# Editing a nanobody against a calcineurin-like phosphoesterase

The target is a calcineurin-like phosphoesterase domain-containing protein from Coriobacteriia.

Target sequence: MTNYYTSDLHLGHANIIKLCNRPFHTVEEMDHALIDNWNARVHRDDHVYIVGDFSFRSKRPVSDYFDKLAGHKHLIIGNHDGSWMRNFDLEAFFESVDNELMIVDRNRHVIMNHYPLMTFPRKSYLVYGHIHNDKPASYWPVLKTYEHALNASVEVNGYMPVTLDELITNNAMWRSDEA

Starting nanobody, numbered sequentially along the chain: QVQLVESGGGLVQAGGSLRLSCAASGNISFAYKMGWYRQTPGSQRELVATIESYRGNFAGNTNYVDSVKGRFTISGDNAKNTVYLQMSSLKPEDTAVYYCNLRTYAPGDIPGGSYWGQGTQVTVSS

The predicted pose of the binder on its target:
């Protein structure tokens, strides 16, 4: 049993490809790649924590995506999730649904919130999403100094679910990338 | 582990052209960016151009430093795991050691991070 983290999949959201420079030509190609990358790593007994913005503006029912994704799913609610959530039985698919969630992952405290928080408990990791691979001048200078604040967005993590250790490594690389 | 080998540097007169090559070997399945940097003695390395990739396919977005826009072109050959820098309208100020860089994710036991080549000298004479 392994814990995986991901965020901001934006399944079905064609415009996200150009907005975030995702390496896909169509929304169908993107959704297929995201699902394949998930299932290549996640097994039936594994847990995936989705740190918000699972789907947005999809022409398909969200259940079509859920039926294809392996493992136990946990949703931390993002700002775009509200639109698909109102007509979906969340308990049929998600083992938990929260605005903020704290877990212990191999003796490490992990706090998950869709938004990058400016403060969180000492000796904990914050796992967040929302900003994708953006580094806005207004808050990036502070956020980048928080080595324990980890961006789970697919753009930062190779479009696949990642373990906590992989998240730490990917974020160290992302912080060092030039604009 | 990944290894990068640059080639194509040399001496050229101003206004001339060169094509640099960077061949990558090893497991590059999770490479997400390759690029060219250049350095003159006493200065820090300067970004020249980058190309994004997905799963070793170097056909993503490109980025250039302003001083080379319109003169340099970065491209990839996926069959050869190679990235090129086509340099045209070369100027004496383009004289530098050019370094290839690759960045890769490290899922599982694949070593991740940033990899550099040995550099290739480009000298533009007036």
């Amino acid at each position: 049993m392994t814990n995986y983290y991901t965020s901001d999949l934006h399944l079905g959201h064609a415009n996200i490809i150009k907005l975030c420079n995702r390496p896909f030509h169509t929304v169908e190609e993107m959704d297929h790649a995201l699902i394949d990358n998930w299932n290549a790593r996640v097994h039936r007994d594994d847990h995936v924590y989705i740190v918000g913005d699972f789907s947005f503006r999809s022409k398909r029912p969200v259940s079509d995506y859920f039926d294809k994704l392996a493992g136990h799913k946990h949703l931390i609610i993002g700002n775009h999730d509200g639109s698909w959530m109102r007509n979906f039985d969340l308990e049929a698919f998600f083992e938990s649904v929260d605005n903020e969630l704290m877990i212990v992952d191999r003796n490490r405290h992990v706090i998950m919130n869709h938004y990058p928080l400016m403060t969180f408990p000492r000796k904990s990791y914050l796992v967040y999403g929302h900003i994708h691979n953006d580094k806005p001048a207004s808050y990036w200078p502070v956020l980048k100094t928080y080595e324990h604040a980890l961006n789970a967005s697919v753009e930062v993590n190779g479009y696949m679910p990642v373990t906590l250790d992989e998240l730490i490594t990917n974020n160290a690389m992302w912080r060092s990338d030039e604009a | 582990q990944v290894q990068l080998v640059e080639s194509g540097g040399g001496l050229v007169q101003a206004g001339g052209s060169l094509r640099l090559s960077c061949a990558a070997s090893g497991n590059i399945s999770f490479a997400y960016k390759m690029g060219w940097y250049r350095q003159t003695p006493g200065s820090q390395r300067e970004l020249v151009a980058t190309i994004e990739s997905y799963r070793g396919n170097f056909a993503g977005n490109t980025n250039y430093v302003d001083s080379v826009k319109g003169r340099f072109t970065i491209s990839g050959d996926n069959a050869k795991n190679t990235v090129y820098l086509q340099m045209s309208s070369l100027k004496p100020e383009d004289t530098a050691v050019y370094y290839c860089n690759l960045r890769t994710y490290a899922p599982g036991d694949i070593p991740g991070g940033s990899y550099w080549g040995q550099g290739t000298q480009v000298t533009v004479s007036s």

Every structure and outcome here is a computed prediction, and no affinity has been measured.

## Mutant 1: K to R at position 33

What happens when K33, in the starting binder's CDR1, becomes arginine?

Result: The modelled interface deteriorates. K33 only brushes the target's acidic D177 and E178, and with arginine the binder cannot be placed reliably. Keeping the positive charge is apparently not enough, and the starting design remains the incumbent.

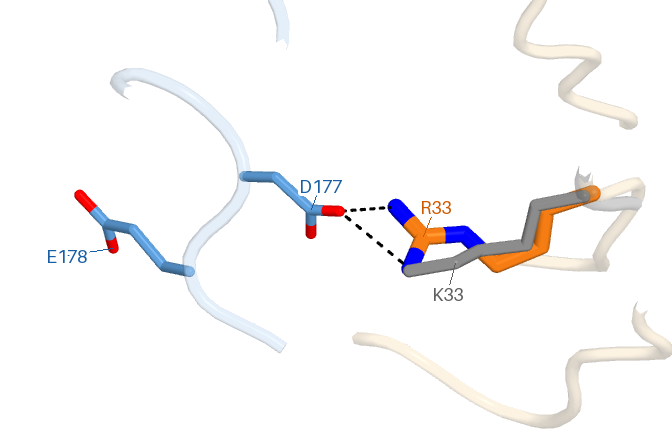
K to R at position 33 beside target D177 and E178, with the old side chain gray, the new one orange and target residues blue. Here and below, any dashes link polar atoms that lie close in one sampled model; the discussion ignores those that don't recur across predictions.

## Mutant 2: Y to D at position 54

How does aspartate fare in place of Y54 in the binder's CDR2?

Result: The modelled interface deteriorates sharply. Y54 rests against target P23, F24 and Y159 and hydrogen-bonds to N37, whereas the mutant's position is uncertain. A short, charged side chain probably cannot replace a ring on this largely nonpolar patch.

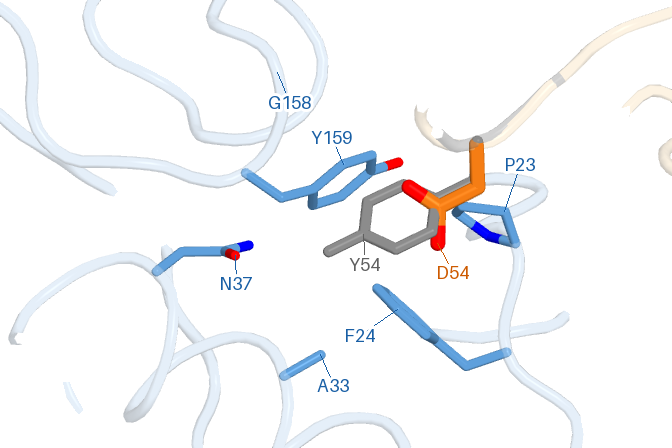
Y to D at position 54, overlaid on the earlier pose, with target P23, F24, N37 and Y159.

## Mutant 3: K to N at position 33

What does neutral asparagine do at binder position 33?

Result: There is a large deterioration in the modelled interface. No dependable pose emerges. Losing a positive charge near target D177 and E178 may contribute, although the lysine's faint contacts hardly explain so large an effect.

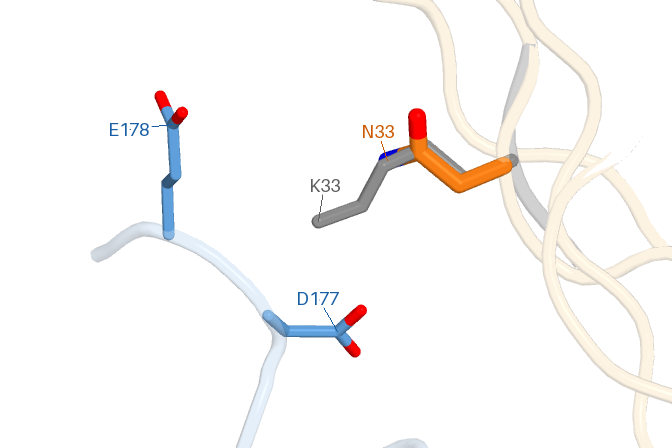
K to N at position 33, overlaid on the earlier pose, with target D177 and E178.

## Mutant 4: K to A at position 33

What follows from trimming the binder's K33 to alanine?

Result: Again the modelled interface deteriorates greatly. The binder has no well-defined placement. Both neutral replacements fare worse than arginine, suggesting that charge near target D177 and E178 helps, while lysine's shape also matters.

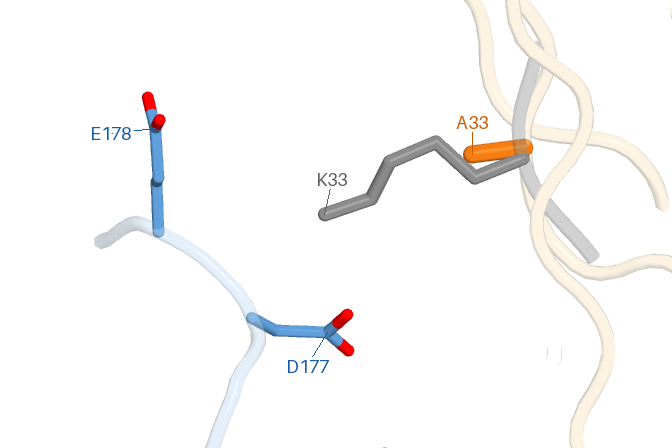
K to A at position 33, overlaid on the earlier pose, with target D177 and E178.

## Mutant 5: E to I at position 52

How does the binder respond to isoleucine in place of CDR2's E52?

Result: This edit makes the modelled interface deteriorate. E52 just grazes target N21, and the mutant's docking is uncertain. A branched, nonpolar side chain may be a poor neighbour for that polar amide.

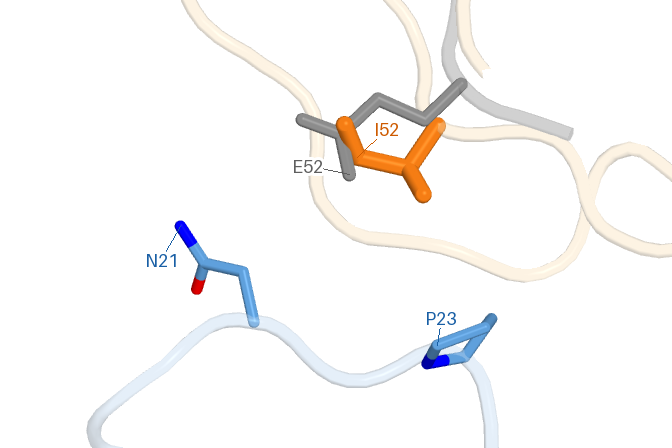
E to I at position 52, with target N21 and P23.

## Mutant 6: Y to W at position 54

What does a larger aromatic ring do at binder position 54?

Result: The modelled interface deteriorates severely. No trustworthy pose replaces the one in which tyrosine meets target P23, F24, Y159 and N37. Tryptophan is bulkier and lacks a hydroxyl, so aromatic character alone seems insufficient.

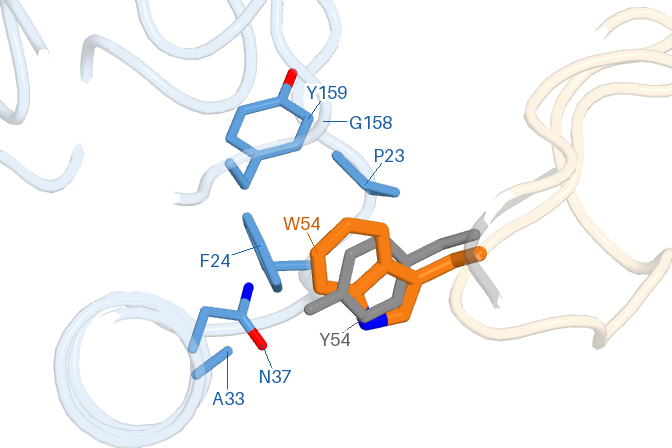
Y to W at position 54, with target P23, F24, N37 and Y159.

## Mutant 7: Y to D at position 105

How does aspartate compare with Y105 in the binder's CDR3?

Result: A steep deterioration of the modelled interface follows. Y105 lies against target V156, N157, G158 and N170 and hydrogen-bonds to the backbone of E155. With aspartate the pose is unresolved, plausibly because a small, charged group cannot cover that surface.

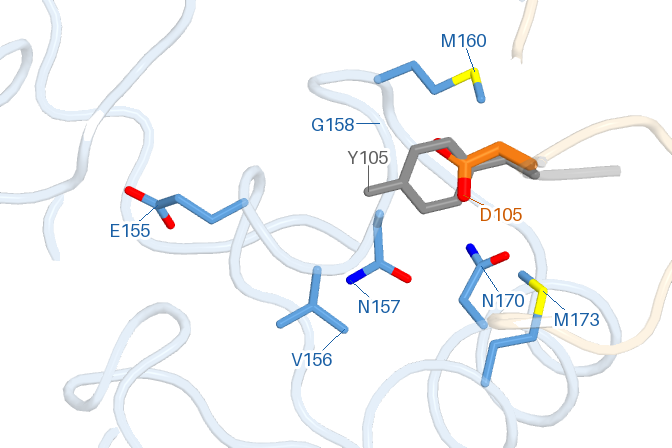
Y to D at position 105, overlaid on the earlier pose, with target E155 to G158 and N170.

## Mutant 8: Y to G at position 54

What happens when glycine removes the side chain at binder position 54?

Result: The modelled interface deteriorates badly. The binder finds no reliable placement. Glycine has nothing to offer target P23, F24 and Y159, and no side chain to reach N37, which likely costs CDR2 an anchor.

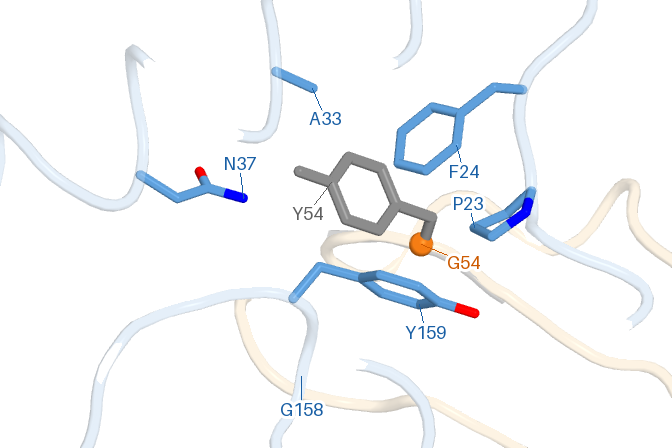
Y to G at position 54, overlaid on the earlier pose, with target P23, F24, N37 and Y159.

## Mutant 9: P to L at position 107

What does leucine do in place of P107 in the binder's CDR3?

Result: The modelled interface improves, and this mutant becomes the incumbent. Proline sits against target M160, and leucine keeps that contact while also reaching R41. The extra contact need not be the cause, since removing proline's rigid ring may let the loop settle better.

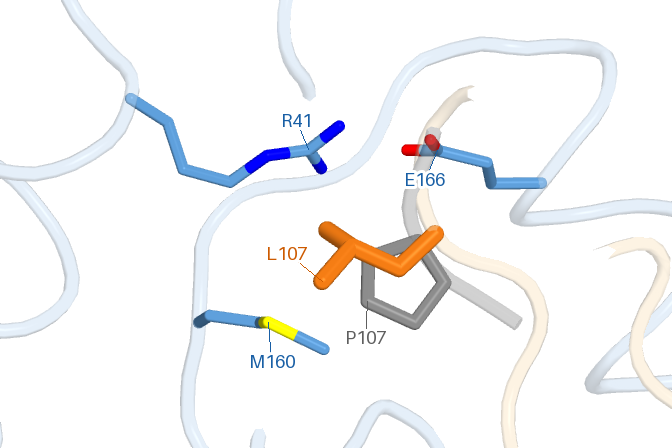
P to L at position 107, with target R41, M160 and E166.

## Mutant 10: G to N at position 112

With L107 carried forward, how does asparagine fare at CDR3's G112?

Result: The modelled interface deteriorates considerably. G112 lightly touches target T169 and M173, and the mutant lacks a credible pose. A side chain may crowd this spot or restrict the loop, though the contacts cannot settle which.

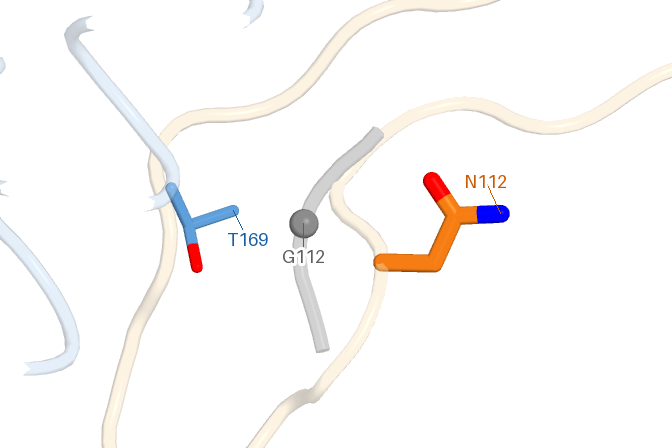
G to N at position 112, with target T169.

## Mutant 11: Y to W at position 105

What happens when the incumbent's Y105 becomes tryptophan?

Result: Here the modelled interface improves, giving a new incumbent with W105 and L107. Both rings lie against target V156, N157, G158 and N170, and the broader one may cover them better. The gain comes even though binder Y32 loses a hydrogen bond to target D177 and binder N61 leaves target N21.

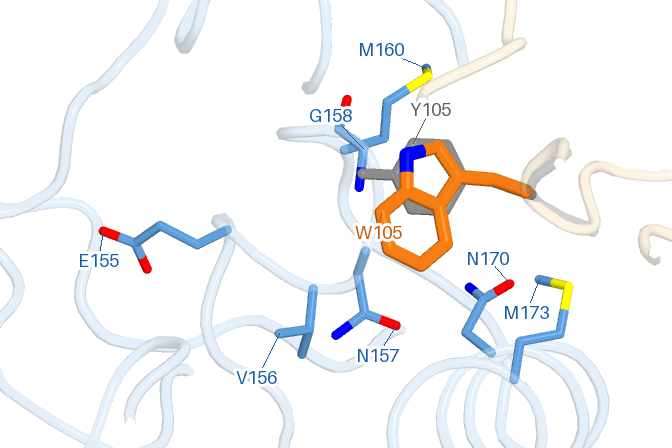
Y to W at position 105, with target V156, N157, G158 and N170.

## Mutant 12: G to S at position 108

How does serine fare at G108 in the incumbent's CDR3?

Result: The modelled interface deteriorates substantially. Serine keeps glycine's backbone hydrogen bond to target E166 and adds a bond to R41, while binder Y32 regains its bond to target D177. These gains do not explain the outcome. Perhaps the loop needs a backbone shape that glycine adopts more easily.

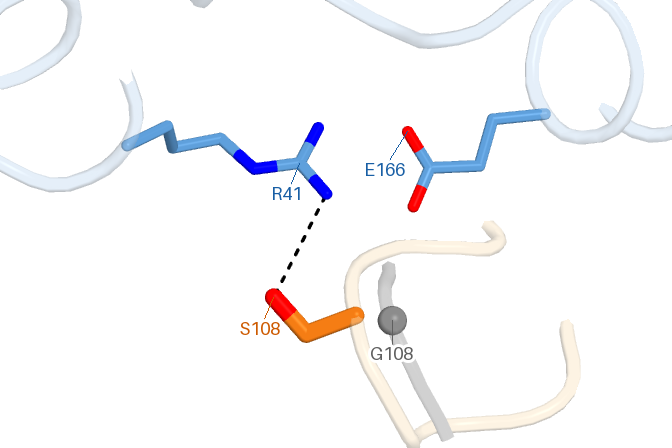
G to S at position 108, with target R41 and E166.

## Mutant 13: Y to G at position 54

What does glycine at binder position 54 do alongside W105 and L107?

Result: In this background too, the modelled interface deteriorates sharply. Of tyrosine's contacts with target P23, F24, Y159 and N37, only a faint touch on P23 survives. Binder R55 also loses its hydrogen bond to N37, suggesting that Y54 helps position its neighbour.

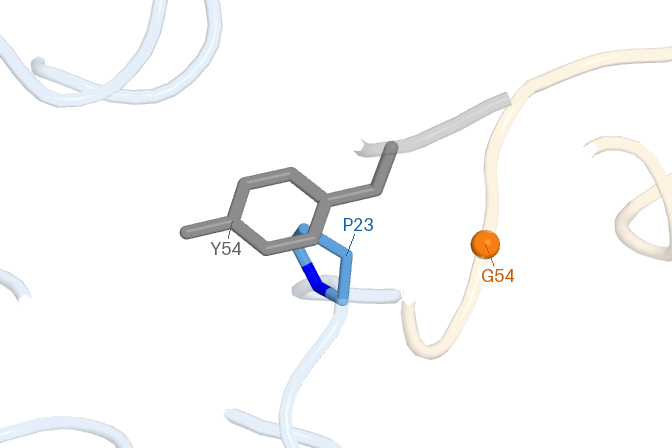
Y to G at position 54, with the old binder overlaid on the new pose beside target P23.

## Mutant 14: A to G at position 106

What follows when A106 in the binder's CDR3 loses its methyl group?

Result: The modelled interface deteriorates. The backbone hydrogen bond to target N170 persists, but alanine's packing against E166 and T169 disappears. That methyl seems to fill useful space, and renewed contact between binder N61 and target N21 does not compensate.

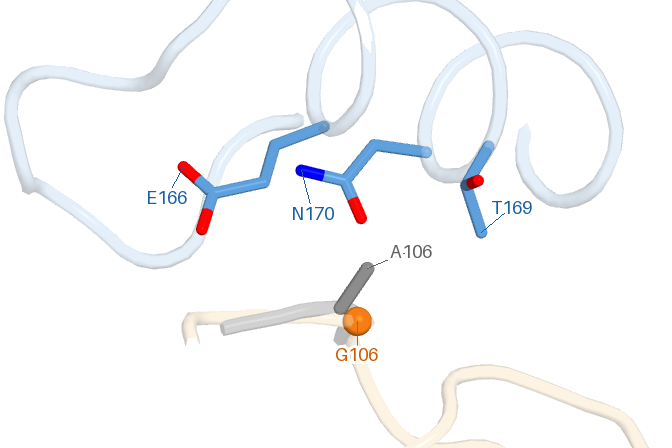
A to G at position 106, with target E166, T169 and N170.

## Mutant 15: Y to R at position 54

How does arginine compare with the incumbent's Y54?

Result: The deterioration in the modelled interface is large. The mutant cannot be positioned with confidence. Arginine can donate hydrogen bonds, but its flexible, charged side chain probably cannot match tyrosine's fit against target P23, F24, Y159 and N37.

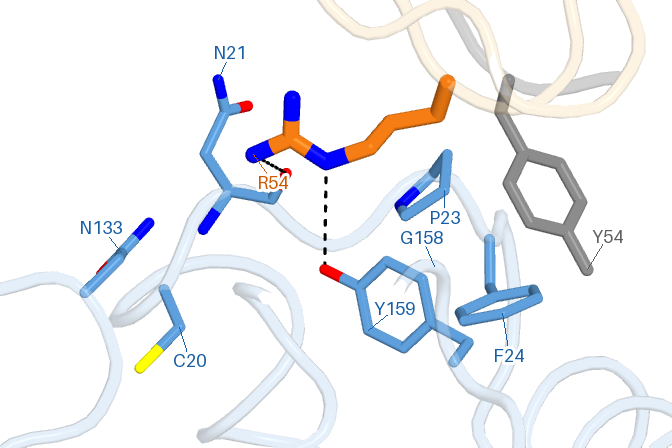
Y to R at position 54, with target residues including N21, P23, F24 and Y159.

## Mutant 16: L to G at position 107

What happens when the incumbent's L107 becomes glycine?

Result: The modelled interface improves, so this mutant takes over as the incumbent. Leucine rests on target M160, whereas glycine only skims R41, M160 and E166. Elsewhere, binder E52 gains a hydrogen bond to target N21. Since leucine outdoes proline and glycine outdoes leucine, backbone freedom may matter more here than packing.

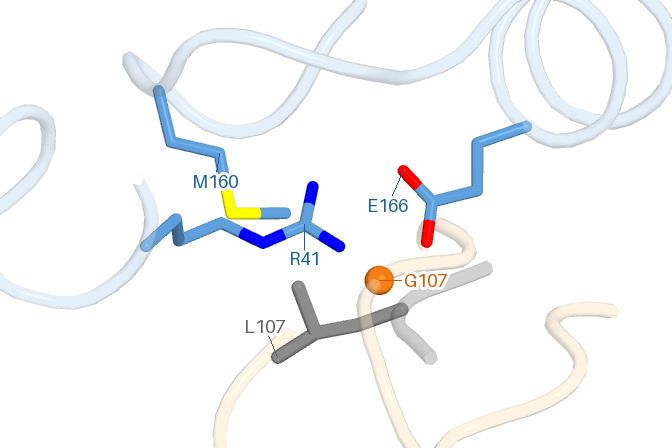
L to G at position 107, with target R41, M160 and E166.

## The final design

The best design carries Y to W at position 105 and P to G at position 107. Its modelled interface improves greatly on the start and is predicted with confidence.

Final sequence: QVQLVESGGGLVQAGGSLRLSCAASGNISFAYKMGWYRQTPGSQRELVATIESYRGNFAGNTNYVDSVKGRFTISGDNAKNTVYLQMSSLKPEDTAVYYCNLRTWAGGDIPGGSYWGQGTQVTVSS

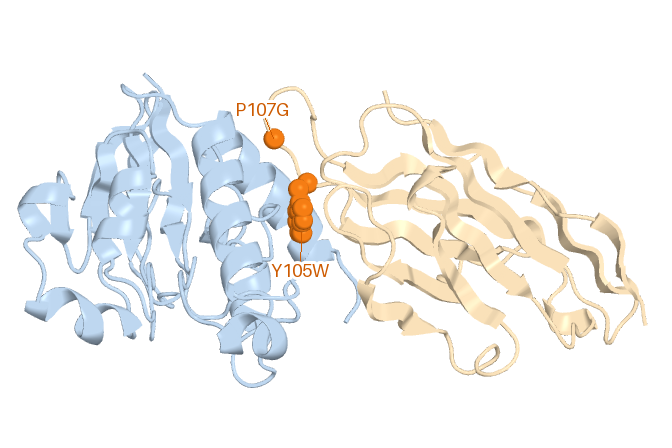
The final complex, with the target pale blue, the binder pale orange and the side chains that differ from the start as orange spheres.

## What this target wants from a binder

In CDR2, the predictions favor tyrosine at position 54, set against target P23, F24 and Y159 and hydrogen-bonded to N37. They also favor glutamate over isoleucine at 52, facing target N21.

In CDR3, they favor a broad tryptophan ring at 105, against target V156, N157, G158, N170 and W174. Position 106 does better with alanine's methyl against target E166 and T169. Glycine is preferred at 107, 108 and 112, possibly for the loop shapes it allows.

Other binder residues support the final model but are untested by edits. F30 rests on target M160, Y32 on M173, R55 hydrogen-bonds to N37 and the backbone of G158, and R103 bonds to S176 and the backbone of M173.

The predictions argue against replacing the binder's Y54 or K33, putting aspartate at 105, or adding side chains at 108 and 112. Extra contacts alone are no guarantee of a better modelled interface.